Tuning an antibody against a phage DNA binding protein

The target is a DNA binding protein from unclassified Caudoviricetes, possibly a single domain of it: MTGVNLRLIVAISGKKEVLQEMALMTIEDMKKRFGVDQKTIYNWRKHRGMPFIKIGKEIYFREESIQQWLEQKEKVAK

The starting binder is an antibody Fv: VH: EVQLVQSGAEVKKPGASVKVSCKASGYTFLMYAMHWVRQAPGQGLEWIGGIIVILGKAIYRRKFQGRVTMTADTSTSTVYMELSSLRSEDTAVYYCARAGVEGWAYWGQGTLVTVSS VL: DVQVTQSPSSLSASVGDRVTITCRSSQSVTKSSGDNDLSWYLHKPGKAPQLLIYEISKRASGVPDRFSGSGSGTDFTLTISSLQPEDFATYYCMQSDGMRATFGQGTKVEIK

Modelled complex:
Amino acid sequence: MTGVNLRLIVAISGKKEVLQEMALMTIEDMKKRFGVDQKTIYNWRKHRGMPFIKIGKEIYFREESIQQWLEQKEKVAK
Amino acid sequence: EVQLVQSGAEVKKPGASVKVSCKASGYTFLMYAMHWVRQAPGQGLEWIGGIIVILGKAIYRRKFQGRVTMTADTSTSTVYMELSSLRSEDTAVYYCARAGVEGWAYWGQGTLVTVSS
Amino acid sequence: DVQVTQSPSSLSASVGDRVTITCRSSQSVTKSSGDNDLSWYLHKPGKAPQLLIYEISKRASGVPDRFSGSGSGTDFTLTISSLQPEDFATYYCMQSDGMRATFGQGTKVEIK
Repeated sequence: MTGVNLRLIVAISGKKEVLQEMALMTIEDMKKRFGVDQKTIYNWRKHRGMPFIKIGKEIYFREESIQQWLEQKEKVAK
Repeated sequence: EVQLVQSGAEVKKPGASVKVSCKASGYTFLMYAMHWVRQAPGQGLEWIGGIIVILGKAIYRRKFQGRVTMTADTSTSTVYMELSSLRSEDTAVYYCARAGVEGWAYWGQGTLVTVSS
Repeated sequence: DVQVTQSPSSLSASVGDRVTITCRSSQSVTKSSGDNDLSWYLHKPGKAPQLLIYEISKRASGVPDRFSGSGSGTDFTLTISSLQPEDFATYYCMQSDGMRATFGQGTKVEIK
């Protein structure tokens, strides 16, 4: 399963430039990475505040947001 | 860069236990599961089990259930595999491998465990 | 338990030969996903296993294009189009269901 790339495009002096390319993880990528099932990913989104990006009906995850979420959960668990 | 560094070789007698460590660096430890694989002399690769690091929950191959324990220490970014009631057929090189979206690309260097009387 | 069987168990080949190794899994893998995947590894004595192919046919980073994977359902193939001296090794396919994994028994590729 492969992620999705998003490009943030900004016009500067009439010229389009790519400012940022975002690699997003899918639900399948999260399952493979963490070694968990889809119910666990759903529970994290719904009940544990795991950040996500919704584009239409599709759910994606930004790595930096997940890292911040993990750090926050470590503090709460202590 | 991603690195997995395992503890050194061990020599054990039958009936003893061994605990092998795998120290991870270069990535967010909690975001990846870790697997253990071994190869006995003249044999192929054999999956032993894996640990869901964020949950601290391990899943073992049925053959090893009851003899193996996998744990993770987040403070040192280290995964452990302990195998008890050792037999001569447990003599093998033991590897840790990190899960990933694009397969298991990162492996430890291997730890030789020798079980002999 | 998922059973994974490779064929042949060993073969002898010369540099430049086309080599084909097959893998059969008791659990179907039609399209690779987080729940079911088929991958290929290379293993040399004294070294850690090296990932070659993941998701049936995708080459891992740095893997030469002479390596290709194919297949669907229960039958899969690793092909080395022109064997090089560094390719003499033992090759393993692996089926994974998200956490659990099963390796094939291996195929040793030796110098003829």

The site centers on target residues Glu28 to Asp37, where a charged helix runs through Phe34 into a loop. Met25, Trp44, a helical stretch from Glu63 to Leu70 and the target's N-terminus complete it. Numbering is sequential along each chain, with no antibody scheme applied. All structures and effects on binding here are computed, not measured. Each round makes one or more swaps in the best design so far, the parent sequence.

Q: The starting antibody has no reliable pose, so its contacts are unknown. Would heavy-chain p.Val101Asn, in CDR-H3, make it better?

A: Probably, yes, and the swap carries forward. Asn101 rests against target Asp29, Lys32 and Arg33 and hydrogen bonds to Arg33. A polar amide likely suits this charged patch better than valine's hydrocarbon.

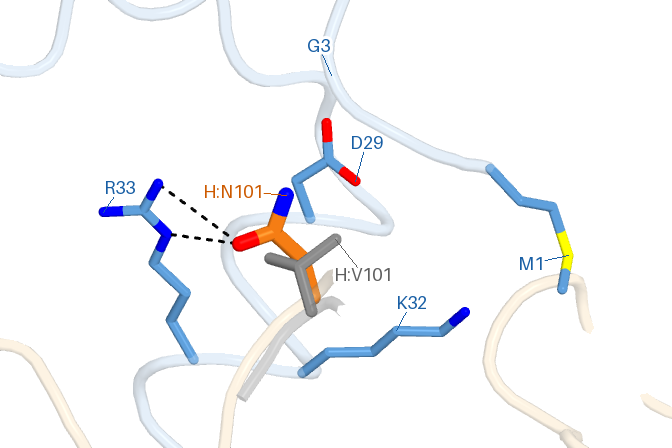
Heavy-chain p.Val101Asn, old side chain gray and new orange, with target Asp29, Lys32 and Arg33 in blue. Throughout, dashed lines are the polar contacts of just the one model drawn; the discussion ignores those that don't recur across predictions.

Q: Next door, heavy-chain Gly100 grazes target Lys32. What happens to binding with p.Gly100Leu?

A: Predicted binding gets much weaker, with no dependable pose. The loop may need glycine's flexibility or lack room for leucine.

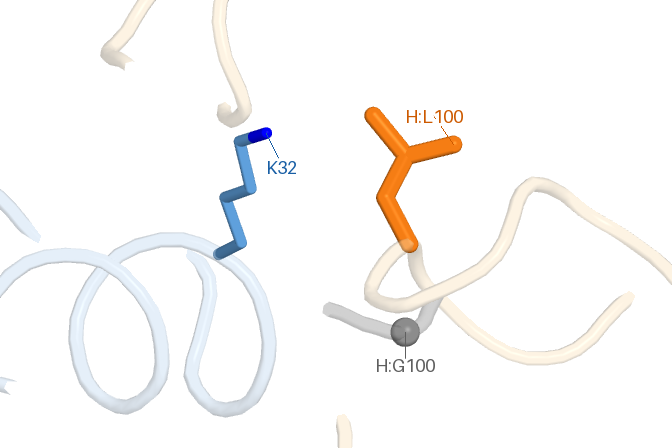
Heavy-chain p.Gly100Leu with target Lys32.

Q: In CDR-H1, heavy-chain Thr28 brushes target Gln67 and Leu70. True or false: p.Thr28Glu would impair recognition?

A: True, predicted recognition suffers badly. The antibody cannot be placed reliably, a loss those faint contacts do not explain.

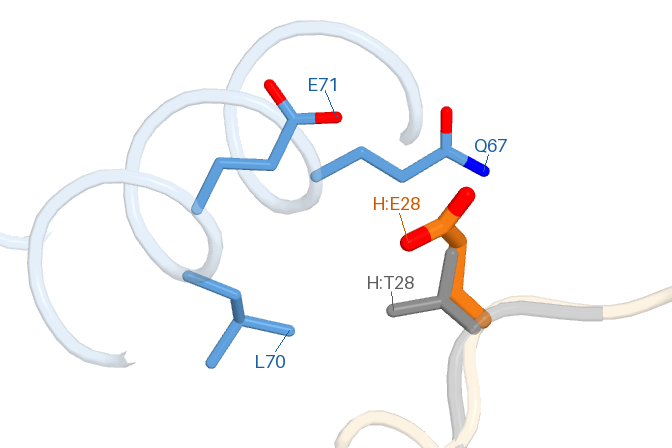
Heavy-chain p.Thr28Glu with target Gln67, Leu70 and Glu71.

Q: Heavy-chain Leu30, also in CDR-H1, leans on target Leu70. Does p.Leu30Trp strengthen, weaken or preserve binding?

A: Weakens it greatly, by this estimate. No convincing pose remains, perhaps because the large indole cannot fit where leucine does.

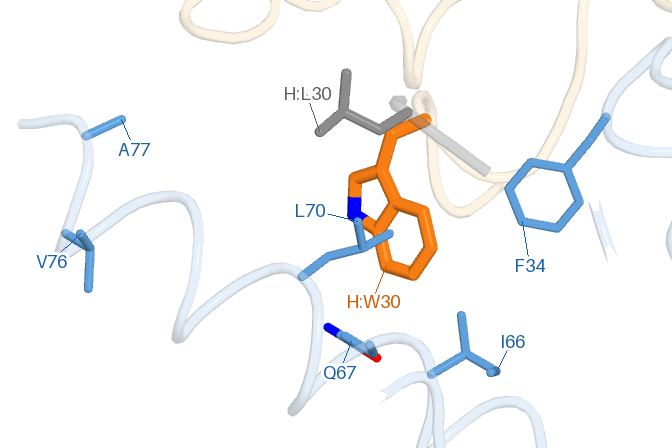
Heavy-chain p.Leu30Trp with target Phe34, Ile66, Gln67 and Leu70.

Q: Light-chain Asp35, in CDR-L1, forms a salt bridge with target Lys31 and a backbone hydrogen bond to Glu28, whose negative charge lies close to its own. Light-chain Gly98, in CDR-L3, skims target Lys31 and Gly35. Would p.Asp35Leu + p.Gly98Leu make the binder better?

A: Probably, yes, and both join the parent sequence. Leu35 lies against target Lys31, while Leu98 covers Lys31, Gly35, Val36 and Asp37. Added packing and less charge repulsion may outweigh the lost salt bridge, though neither swap can be credited alone. Heavy-chain Asn101 also gains a hydrogen bond to target Thr2.

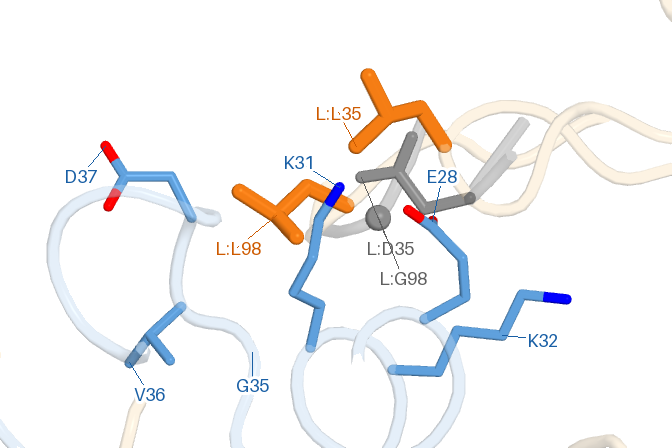
Light-chain p.Asp35Leu + p.Gly98Leu with target Glu28, Lys31, Gly35, Val36 and Asp37.

Q: Heavy-chain Ile52, in CDR-H2, sits on target Gly35. Heavy-chain Asn101 touches target Asp29 and hydrogen bonds to Thr2 and Arg33. What happens with p.Ile52Asn + p.Asn101Lys?

A: Binding is predicted to fall sharply, with no settled pose. Asparagine may cover target Gly35 poorly, or Lys32 and Arg33 may repel the new lysine. This round cannot separate the two.

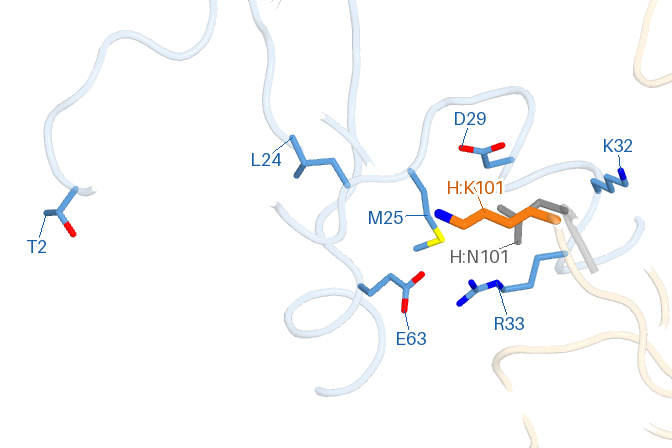
Heavy-chain p.Asn101Lys with target Thr2, Asp29, Lys32 and Arg33.

Q: Heavy-chain Leu30 now only grazes target Phe34 and Glu74. True or false: p.Leu30Tyr would impair recognition?

A: True, and severely in the prediction. Tyr30 and heavy-chain Ile54 both reach target Leu70, but heavy-chain Met31 loses its packing against target Met25, and heavy-chain Asn101 shifts a hydrogen bond from Thr2 to Asp29. As with tryptophan, a bulky ring may disturb the surrounding fit.

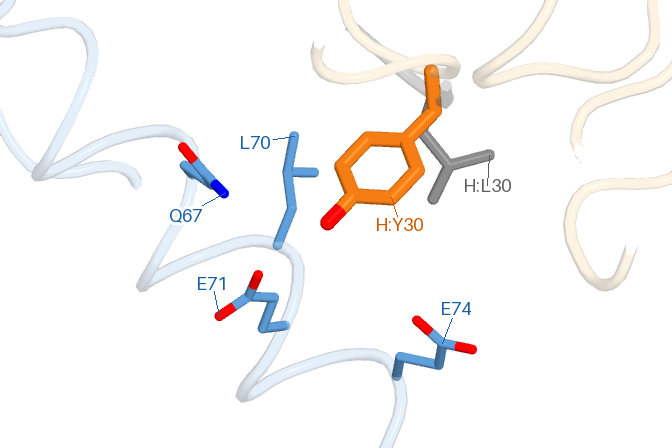
Heavy-chain p.Leu30Tyr with target Gln67, Leu70, Glu71 and Glu74.

Q: Heavy-chain Asn101 hydrogen bonds to target Thr2 and Arg33, and light-chain Leu98 covers target Lys31 and Gly35 to Asp37. Does reverting them, p.Asn101Val + p.Leu98Gly, strengthen, weaken or preserve binding?

A: Weakens it greatly, by this estimate, and the pose becomes uncertain. That fits the earlier preference for asparagine, but leaves Leu98's own contribution unresolved.

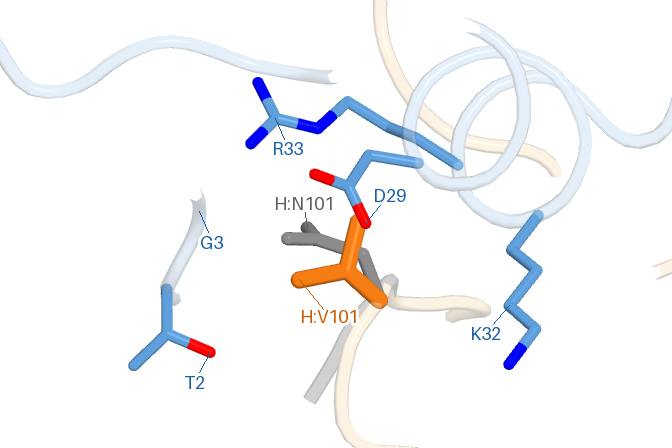
Heavy-chain p.Asn101Val with target Thr2, Asp29, Lys32 and Arg33.

Q: Light-chain Met99, in CDR-L3, rests on target Gly35. Would p.Met99Thr make the binder better?

A: Probably not; it looks worse. Threonine hardly reaches Gly35, suggesting that methionine's length matters. Among other shifts, light-chain Leu98 trades target Val36 for Lys32.

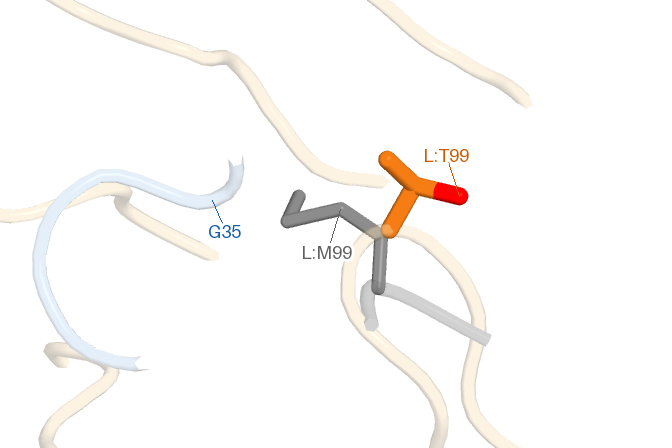
Light-chain p.Met99Thr with target Gly35.

Q: Light-chain Gly34, in CDR-L1, lightly touches target Glu28 and Lys32. What happens with p.Gly34Glu?

A: Nothing really; predicted binding is roughly unchanged, and the parent sequence stays. Glutamate makes the same glancing contacts, so this position probably lies at the interface's edge.

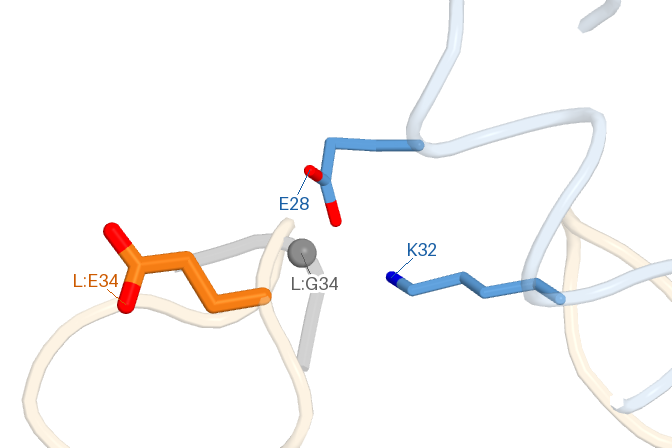
Light-chain p.Gly34Glu with target Glu28 and Lys32.

Q: In CDR-H3, heavy-chain Asn101 contacts target Thr2, Asp29 and Arg33, while its neighbor Glu102 hydrogen bonds to Thr2. True or false: p.Asn101Phe + p.Glu102Asp would impair recognition?

A: True, recognition is expected to be far poorer, with no trustworthy pose. Phenylalanine cannot make an amide's hydrogen bonds, and aspartate has less reach than glutamate. Either could be responsible.

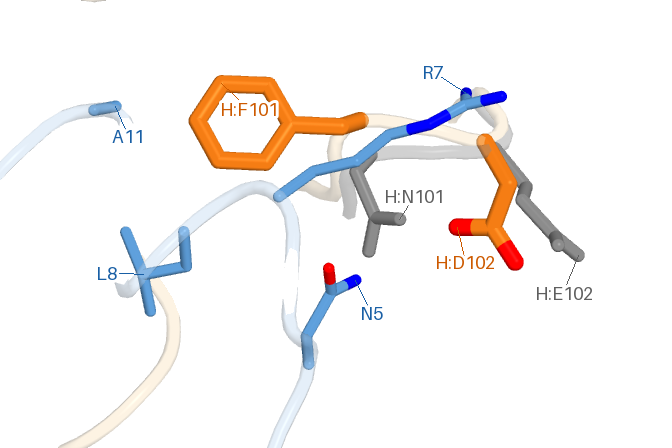
Heavy-chain p.Asn101Phe + p.Glu102Asp, the old binder overlaid on the new pose, with target Asn5, Arg7, Leu8 and Ala11.

Q: Heavy-chain Ile52 still sits on target Gly35. Does p.Ile52Leu strengthen, weaken or preserve binding?

A: Weakens it sharply, by this estimate, leaving no clear pose. Leucine matches isoleucine in size and greasiness but branches farther from the backbone, so exact shape seems to matter here.

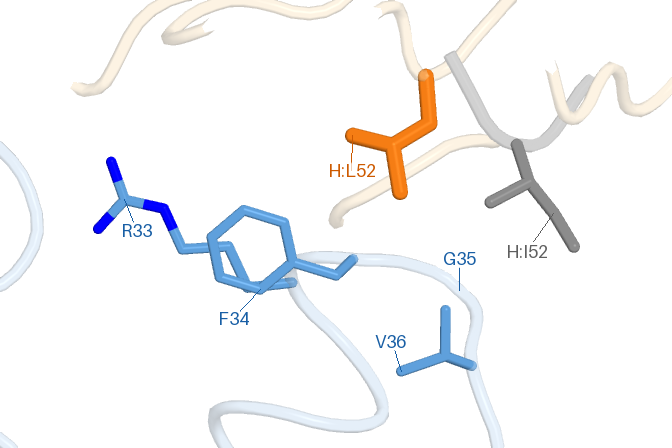
Heavy-chain p.Ile52Leu with target Arg33, Phe34, Gly35 and Val36.

Q: Heavy-chain Tyr32, in CDR-H1, lies against target Arg33 and hydrogen bonds to it. Would p.Tyr32Gln make the binder better?

A: Probably not; it looks far worse and cannot be docked reliably. Glutamine can hydrogen bond too, but likely cannot replace the ring's reach and broad surface against arginine.

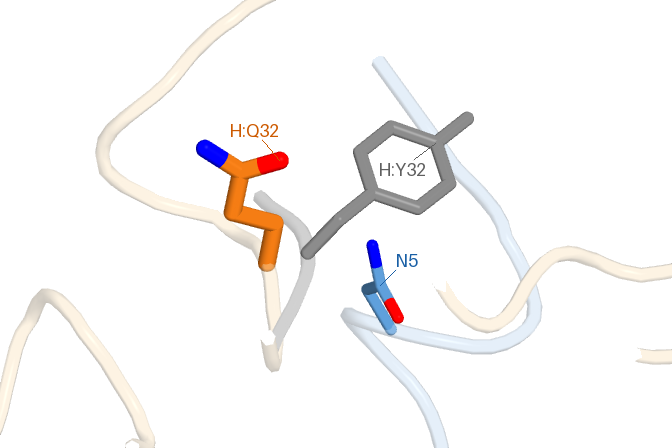
Heavy-chain p.Tyr32Gln, the old binder overlaid on the new pose, with target Asn5.

Q: Heavy-chain Ile54, in CDR-H2, presses against target Phe34 and Trp44. What happens with p.Ile54Ala?

A: Predicted binding improves, and the swap is kept. Alanine retains both contacts, and heavy-chain Leu55 now meets Trp44 too. Trimming the side chain may let the loop settle closer to the aromatic patch.

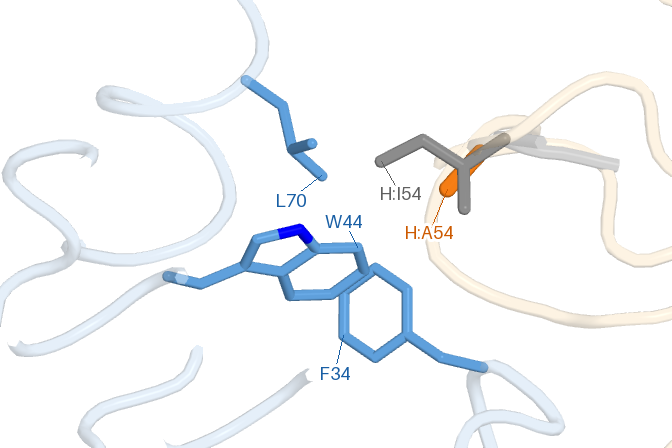
Heavy-chain p.Ile54Ala with target Phe34, Trp44 and Leu70.

Q: In this parent sequence, heavy-chain Leu30 again leans on target Leu70. True or false: p.Leu30Asp would impair recognition?

A: True, modelled recognition drops steeply and no reliable pose survives. A short, charged side chain is probably a poor partner for nonpolar Leu70.

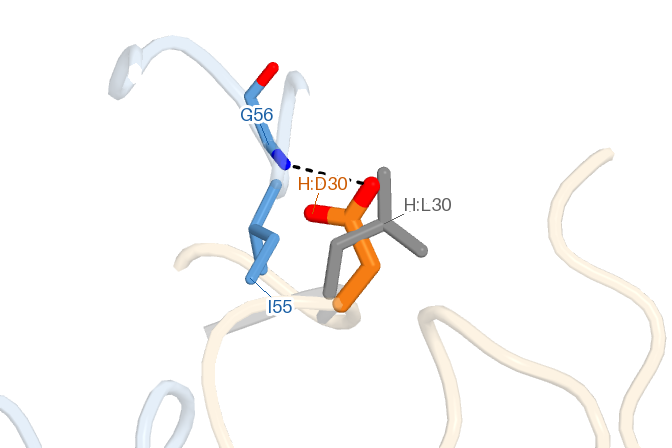
Heavy-chain p.Leu30Asp, the old binder overlaid on the new pose, with target Ile55 and Gly56.

The best design combines heavy-chain p.Val101Asn + p.Ile54Ala with light-chain p.Asp35Leu + p.Gly98Leu. It is predicted to bind far better than the start, with moderate confidence in its interface: VH: EVQLVQSGAEVKKPGASVKVSCKASGYTFLMYAMHWVRQAPGQGLEWIGGIIVALGKAIYRRKFQGRVTMTADTSTSTVYMELSSLRSEDTAVYYCARAGNEGWAYWGQGTLVTVSS VL: DVQVTQSPSSLSASVGDRVTITCRSSQSVTKSSGLNDLSWYLHKPGKAPQLLIYEISKRASGVPDRFSGSGSGTDFTLTISSLQPEDFATYYCMQSDLMRATFGQGTKVEIK

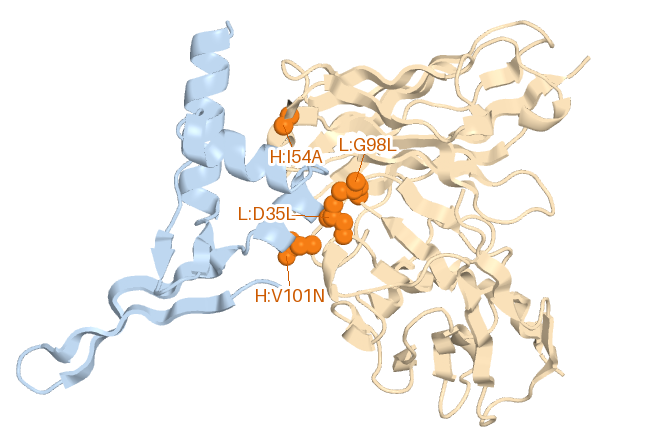
The final complex, target pale blue and binder pale orange, with changed side chains as orange spheres.

At the target's charged helix, the predictions favor a compact amide at heavy-chain 101, hydrogen bonding to Asp29 and Arg33. Heavy-chain Tyr32 and the backbone of heavy-chain Ala33 also hold Arg33. Light-chain Glu55 forms a salt bridge with target Lys32.

Elsewhere they favor well-fitted nonpolar side chains. Heavy-chain Leu30 and Met31 cover the patch around target Leu70, heavy-chain Ile52 and light-chain Met99 meet target Gly35, and a small heavy-chain Ala54 shares target Trp44 with its neighbor Leu55. Light-chain Leu35 and Leu98, supported only as a pair, add packing against target Lys31, Lys32 and Asp37.

In the heavy chain, the predictions argue against aromatic or acidic residues at 30, glutamate at 28, bulk at 100, losing the ring at 32 and even a conservative change at 52. In the light chain, they favor keeping a long side chain at 99.